A binder for this site on a bacterial IraD/Gp25-like domain-containing protein faces a mixed chemical problem. The largely helical surface is rich in positively charged arginines, with tyrosine, proline and valine among them, so charged and nonpolar groups must be accommodated side by side. Nothing here has been assayed: all structures and effects on binding are a model's predictions.

Target sequence: MIAPAAASIPRRAHWQLALGGDGYAQALDDLRQAIAIILTTRRGSDPLRPEFGSDLWRYLDHPIDRARPHLVREVYAAIRRWEPRVKIERVSVDLDEAHHLSIGVHFAAADGLSGLAEVRP

Starting antibody Fv: VH: EVQLVQSGAEVKKPGSSVKVSCKASGYTFTDHDMHWVRQAPGQGLEWIGEIDPEDGVTKYNQKFKDRATLTVDKSTSTAYMELSSLRSEDTAVYYCARLLTNGDAPALDVWGQGTLVTVSS VL: DIQMTQSPSSVSASVGDRVTITCKASQSVVDFLAWYQQKPGKSPKLLIYKGGILGSGVPSRFSDSGSGTDFTLTISSLQPEDFATYFCQQLFEAPYTFGGGTKVEIK

A model of the two together, with the target as the first chain:
Amino acid sequence: MIAPAAASIPRRAHWQLALGGDGYAQALDDLRQAIAIILTTRRGSDPLRPEFGSDLWRYLDHPIDRARPHLVREVYAAIRRWEPRVKIERVSVDLDEAHHLSIGVHFAAADGLSGLAEVRP
Amino acid sequence: EVQLVQSGAEVKKPGSSVKVSCKASGYTFTDHDMHWVRQAPGQGLEWIGEIDPEDGVTKYNQKFKDRATLTVDKSTSTAYMELSSLRSEDTAVYYCARLLTNGDAPALDVWGQGTLVTVSS
Amino acid sequence: DIQMTQSPSSVSASVGDRVTITCKASQSVVDFLAWYQQKPGKSPKLLIYKGGILGSGVPSRFSDSGSGTDFTLTISSLQPEDFATYFCQQLFEAPYTFGGGTKVEIK
């Protein structure tokens, strides 16, 4: 079992850039990327980090109405476990313009940061 | 119409095992996760675990992980719960219950009639 | 594990009364909460889930409210067939725990 490397997860340094402009935008982009990596990494697919990631893959072949509650629960569980600096405010599960599954993670973080991470697993 | 019919009551000695069956009818067996819940006499409900009948993937209440085994037989649309190393505290009514998949949230919408398992010397 | 604390443990009421039952989670379960009715000798029956969706055949006098940690089931006008024990269940994080139950007794 291998824990995530500290450098791959945004750390406290991004909070001190809470002023607007490029520091604030970079902190949000780092959090969006962390969320996307967690949700798109299949649990068990990384031999160096076998517990890292999510079980979203189990539900991707199901009709969206059947899959939605499972996808929502898994998003909350995976992000709470692997990105504790983020509080999820809402999760949306929809089909995009090409009828592919799109998961929107509306989140808040310290210092009034909030944003949306769009993930297409 | 949708029904879960469980096997009959059992009387067991301490240290033995019990296997309760739950036959599903009136719906596509592999479209809904199956949950198992027990209720000791005069007490509340306790979640044992769940199984996805499509691929056999299980999740257990840690309390039962070493003693409970959930399986399915897709050809007969039947779920099974086996509990080993029985103790008197395992005396309870055991229920199977189907997870609702056509709504926006999970709920156990159809329950079996219950199977009384009595553990006594 | 998420603890579900249900209150009161019992309530005695007359036909026509409004009855409320509360369920509190030790941490947020978002809105993944279901309510069940269980009559003596019977299996539980789904009443209501996800903040207002009624189970099959459940009359509209049953409603719920709340999200996060605090949830309430309301029977707006108690009927004789509502004598039962009521349970909440969180379906957010395994183990999917139940509240301790509320026995509703008709005076």

Numbering is sequential along each chain. Binder residues are marked VH or VL, and unmarked residues belong to the target. Each design is made from, and compared with, the best one so far, called the reference.

At the start, VH Asp52 and VH Asp55 form salt bridges with Arg58, VH Asp31 with Arg66, VH Asp104 with Arg68, and VL Glu93 with Arg80. VL Phe32 lies against Pro69, Val72 and Arg73, while VL Val30 and VL Phe92 meet Tyr76. VL Tyr96 and the backbone of VL Leu91 hydrogen-bond to Arg73.

VH Val57Glu, in CDR-H2, is predicted to bind worse than the starting design. The valine rests against Arg58, where a carboxylate could in principle form a salt bridge. The variant cannot be placed reliably on the target, however, so its contacts offer no explanation, and the valine stays.

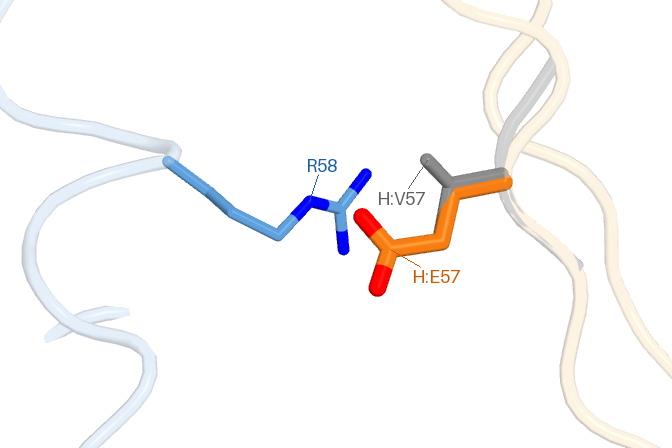
VH Val57Glu near Arg58, overlaid on the reference pose, with the old side chain gray, the new one orange and target residues blue. These views use one predicted model apiece and draw its polar contacts as dashes; the description keeps to bonds found in a majority of the models.

VH Asp31Tyr/VH Thr101Tyr/VL Phe92Glu comes out behind in the prediction and is dropped. It removes an acid paired with Arg66, enlarges a CDR-H3 residue touching the same arginine, and exchanges the ring against Tyr76 for a charge. Any of these could be costly, but the new binding geometry is too uncertain to say which.

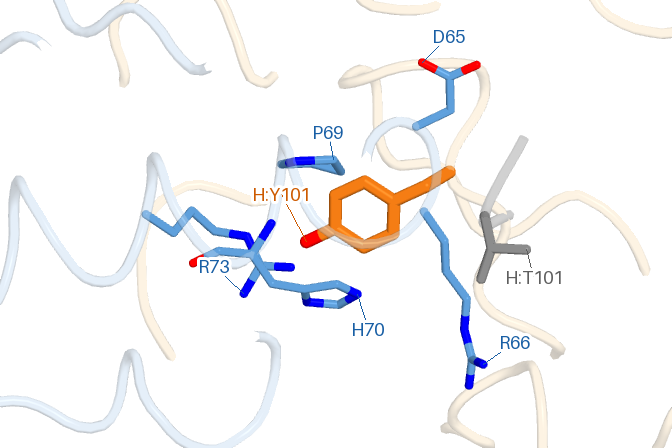
VH Thr101Tyr overlaid on the reference pose, with Asp65, Arg66, Pro69, His70 and Arg73.

VH Asp55Trp/VH Thr101Trp/VL Phe32Ile is inferior by the score, leaving the reference as it is. Bulky indoles replace an acidic partner of Arg58 and the small threonine beside Arg66, and CDR-L1 gives up its ring over Pro69, Val72 and Arg73. Crowding or lost charge pairing is plausible, although no dependable pose supports either reading.

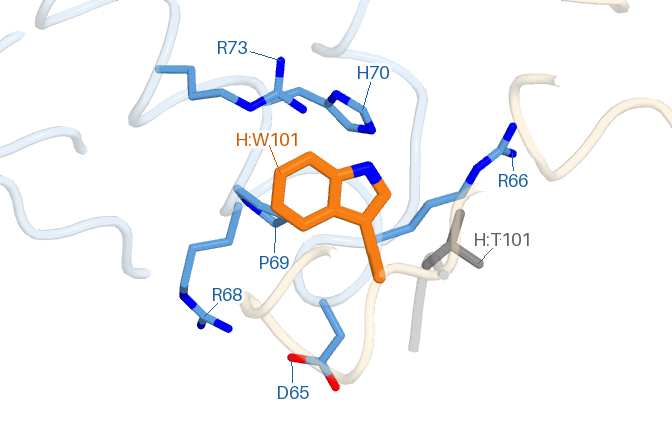
VH Thr101Trp superimposed on the reference pose, among target residues including Asp65, Arg66, Arg68 and Pro69.

VH Leu99Phe/VL Phe32Val/VL Tyr96Trp gives a predicted loss and is set aside. In the reference, VH Leu99 only grazes His70, whereas both VL residues engage Arg73. Valine offers less packing surface than phenylalanine, and tryptophan lacks the tyrosine hydroxyl, but the variant's placement is unresolved and the three effects cannot be separated.

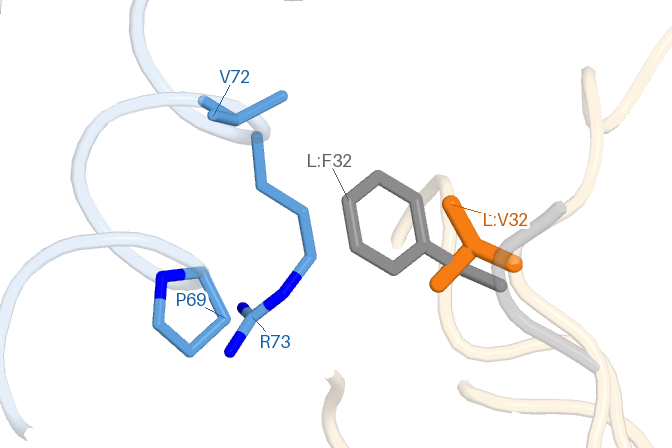
VL Phe32Val laid over the reference pose, beside Pro69, Val72 and Arg73.

With VH Leu99Glu alone, in CDR-H3, predicted binding is improved. The leucine's marginal contact with His70 gives way to a glutamate with no persistent target partner, and the new contacts arise elsewhere. Arg66 trades its salt bridge to VH Asp31 for bridges to VH Asp33 and VH Asp52, and VL Tyr96 now packs against Arg73. The benefit may therefore be indirect, through added negative charge near a basic surface or a resettling of the interface. This design becomes the reference.

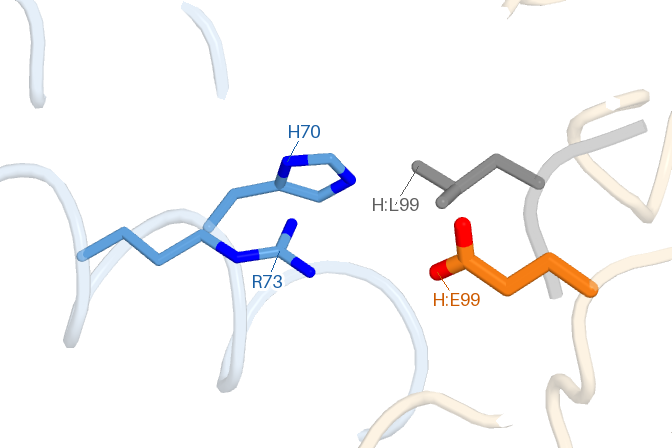
VH Leu99Glu, shown with His70 and Arg73.

VL Leu91Glu/VL Glu93Asp, in CDR-L3, produces a large predicted loss and is discarded. The original residues hold Arg73 through a backbone hydrogen bond and Arg80 through a salt bridge, and the variant has no reliable pose. A charge in place of leucine might disturb the loop, and the shorter aspartate might fall short of Arg80. Added acidity alone is evidently no guarantee of a predicted gain.

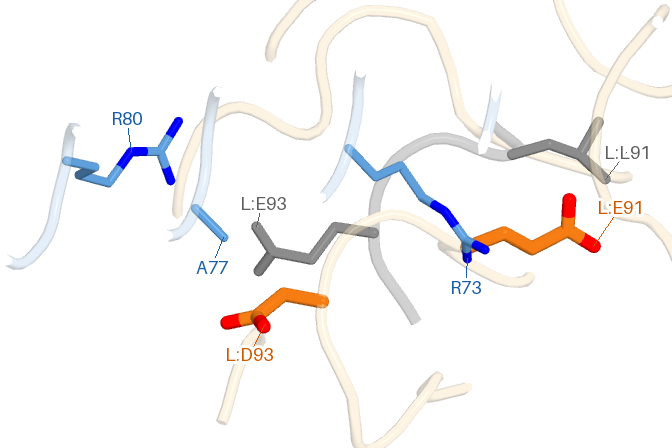
VL Leu91Glu/VL Glu93Asp, with Arg73, Ala77 and Arg80.

VH Asp33Glu, in CDR-H1, leaves predicted binding essentially unchanged. The aspartate pairs with Arg66, whereas the glutamate, longer by one methylene, hydrogen-bonds to His70 and rests against it. One interaction appears to compensate for the other, and the reference keeps the aspartate.

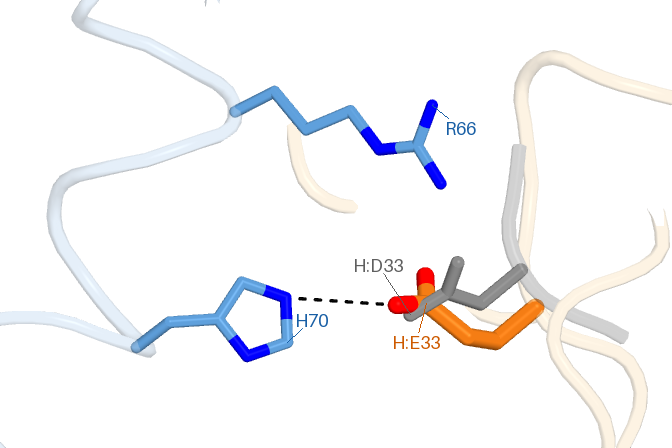
VH Asp33Glu, shown with Arg66 and His70.

VL Gly52Asn/VL Phe92Leu comes out ahead in the prediction. VL position 52, in CDR-L2, has no lasting target contact before or after. At VL position 92, the phenylalanine touches Arg73 and Tyr76, and the leucine retains only Tyr76. Elsewhere, VH Glu99 gains a salt bridge to Arg73, and the backbone of VL Ser28 gains a hydrogen bond to Arg80. These polar contacts may outweigh the reduced packing, but neither replacement can be credited alone. Both are carried forward.

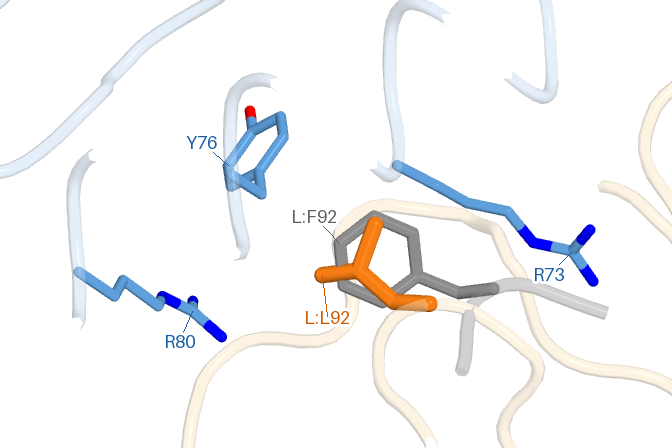
VL Phe92Leu, with Arg73, Tyr76 and Arg80.

When VH Val57Glu is made in this reference, predicted binding is reduced. The glutamate preserves the valine's packing against Arg58 and adds a salt bridge to it, and the backbone of VH Thr30 gains a hydrogen bond to Arg66. However, VH Asp52 and VH Asp55 both lose their bridges to Arg58. The new acid seems to compete for an arginine that already has partners, and the design is not kept.

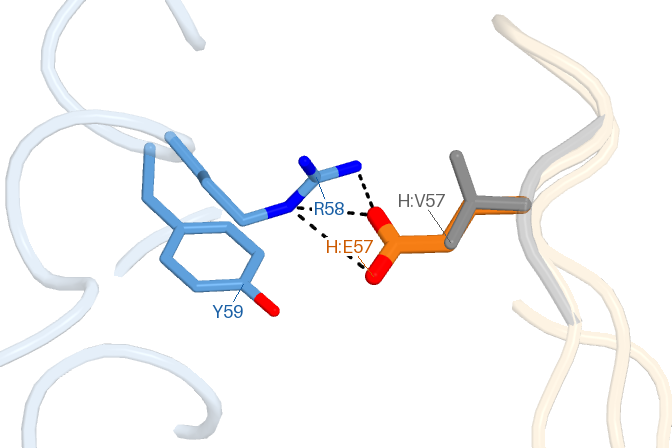
VH Val57Glu near Arg58 and Tyr59, with the reference binder overlaid on the new pose.

VH Asn102Asp, in CDR-H3, is about level with the reference by the score. The asparagine only brushes Asp65, and the aspartate has no consistent contact. This suggests a peripheral position where either side chain contributes little, and the asparagine remains.

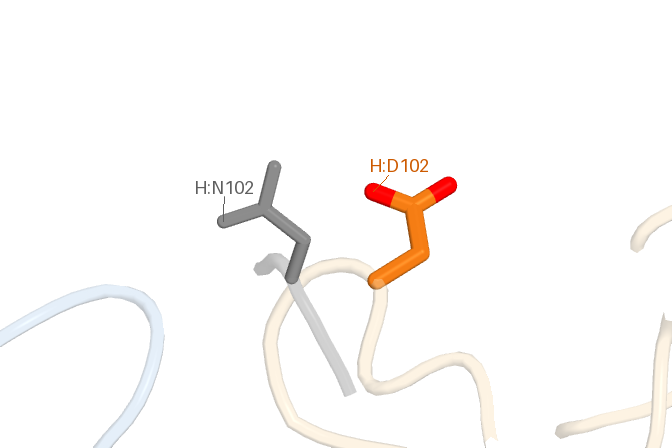
VH Asn102Asp, with the reference binder overlaid on the new pose and no target residue near enough to draw.

VH Val57Glu/VH Pro106Ile/VL Leu92Phe is superior by the score. The restored VL phenylalanine spreads across Arg73, Tyr76, Ala77 and Arg80, where leucine reaches only Tyr76. VH Glu57 again takes over Arg58 from VH Asp52 and VH Asp55, and the VH Thr30 backbone again bonds to Arg66. In CDR-H3, the proline's packing against Arg73 gives way to glancing isoleucine contacts with Pro69, His70 and Arg73. VH Glu99 exchanges its bridge to Arg73 for a hydrogen bond to His70, and VH Lys59 now brings a like charge close to Arg73.

The broader aromatic packing is a plausible source of the gain, but it is not isolated, and VH Glu57, unfavorable alone, may be helpful here or merely tolerated. All three replacements enter the reference.

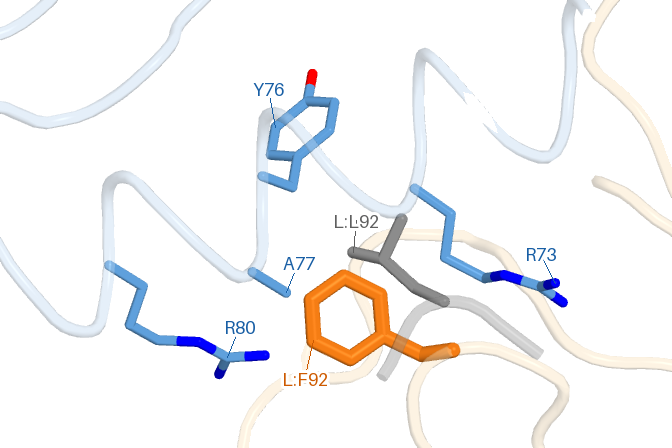
VL Leu92Phe, with Arg73, Tyr76, Ala77 and Arg80.

VL Phe92Gly is predicted to bind worse. Removing the side chain reduces the packing across Arg73, Tyr76, Ala77 and Arg80 to a faint touch on Arg73. This single replacement supports a contribution from the ring in this background, although glycine may also loosen the loop. The phenylalanine is retained.

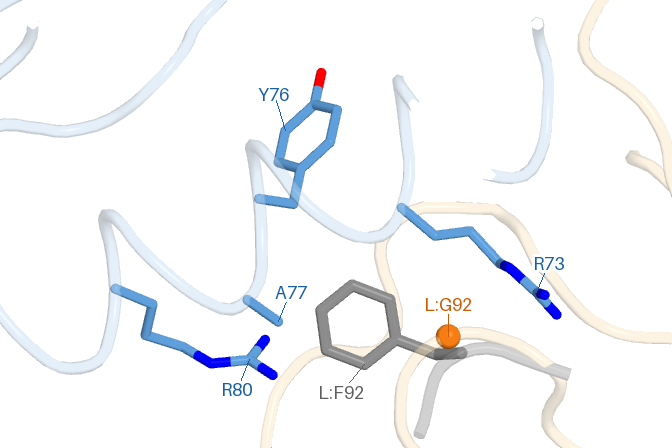
VL Phe92Gly, shown beside Arg73, Tyr76, Ala77 and Arg80.

VH Lys59Val/VH Ala105Arg/VL Phe92Leu falls far behind in the prediction and is not adopted. The valine removes the like charge near Arg73 and scarcely reaches Arg58. The new CDR-H3 arginine, like the alanine before it, only skims Pro69, but it brings positive charge toward a basic surface. The leucine packs against Arg73 alone, and VH Thr101 loses its hydrogen bond to the backbone of Asp65. Lost contacts and repulsion may both contribute, masking any benefit of removing the lysine.

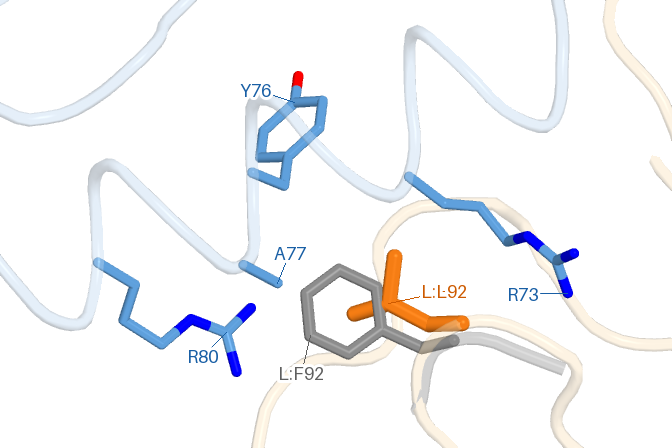
VL Phe92Leu, shown with Arg73, Tyr76, Ala77 and Arg80.

For VH Thr101Trp/VH Asp104Phe/VL Phe32Trp, the result is a predicted loss. VH Trp101 lies against Asp65 and Arg66, giving up the threonine's hydrogen bond to the Asp65 backbone and its contact with Pro69. VH Phe104 hardly meets Pro69, whereas the aspartate rests on Arg68. VL Trp32 adds Pro69 to the existing contacts with Val72 and Arg73.

Elsewhere, VH Gly103 forms a backbone hydrogen bond with Asp65, VH Ile106 packs against His70, and VL Gln27 hydrogen-bonds to Arg80. Arg73, however, loses its packing with VL Phe92 and both its packing and its hydrogen bond with VL Tyr96. The larger rings may gain new contacts at the expense of more valuable ones, and the reference stands.

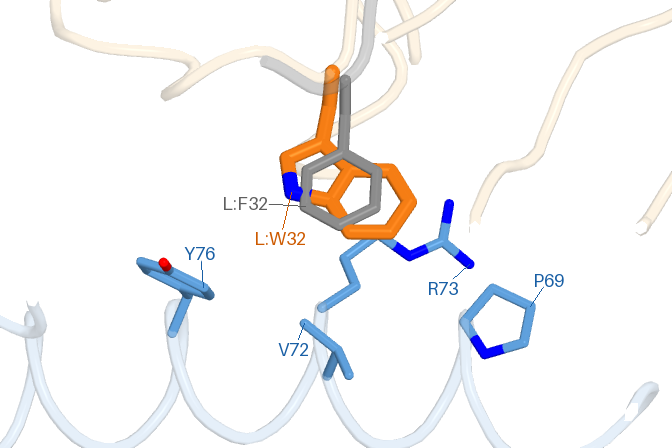
VL Phe32Trp, with Pro69, Val72, Arg73 and Tyr76.

The best design overall differs from the start by VH Val57Glu/VH Leu99Glu/VH Pro106Ile/VL Gly52Asn. It is predicted to bind far better than the starting Fv, and its interface is modelled with moderate confidence.

Final sequence: VH: EVQLVQSGAEVKKPGSSVKVSCKASGYTFTDHDMHWVRQAPGQGLEWIGEIDPEDGETKYNQKFKDRATLTVDKSTSTAYMELSSLRSEDTAVYYCARELTNGDAIALDVWGQGTLVTVSS VL: DIQMTQSPSSVSASVGDRVTITCKASQSVVDFLAWYQQKPGKSPKLLIYKGNILGSGVPSRFSDSGSGTDFTLTISSLQPEDFATYFCQQLFEAPYTFGGGTKVEIK

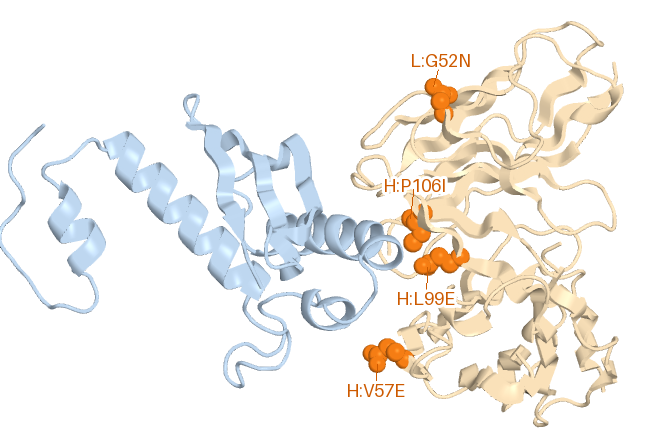
The final complex, with the target pale blue, the binder pale orange and side chains that differ from the start as orange spheres.

The predictions favor a binder that meets this site with acidic VH loops and aromatic VL loops. VH Asp33 and VH Asp52 pair with Arg66, while Arg58 takes either VH Glu57 or the CDR-H2 aspartates, which appear to compete. Glutamate at VH position 99, near His70 and Arg73, is the only replacement to give a predicted gain alone. A small hydrogen-bonding residue at VH position 101 appears to suit the Asp65 backbone. On the other chain, VL Phe32, VL Phe92, VL Tyr96 and the VL Leu91 backbone surround Arg73. Phenylalanine at VL position 92 is preferred to glycine, although leucine there accompanies both a gain and a large loss.

The predictions disfavor stripping away that side chain, or adding an acid beside Arg58 with no other change. On the weaker evidence of combined replacements, they also disfavor large aromatics at VH position 101, smaller aliphatic residues at VL position 32, arginine at VH position 105, and VL Leu91Glu/VL Glu93Asp. A new contact is best judged together with the contacts it displaces.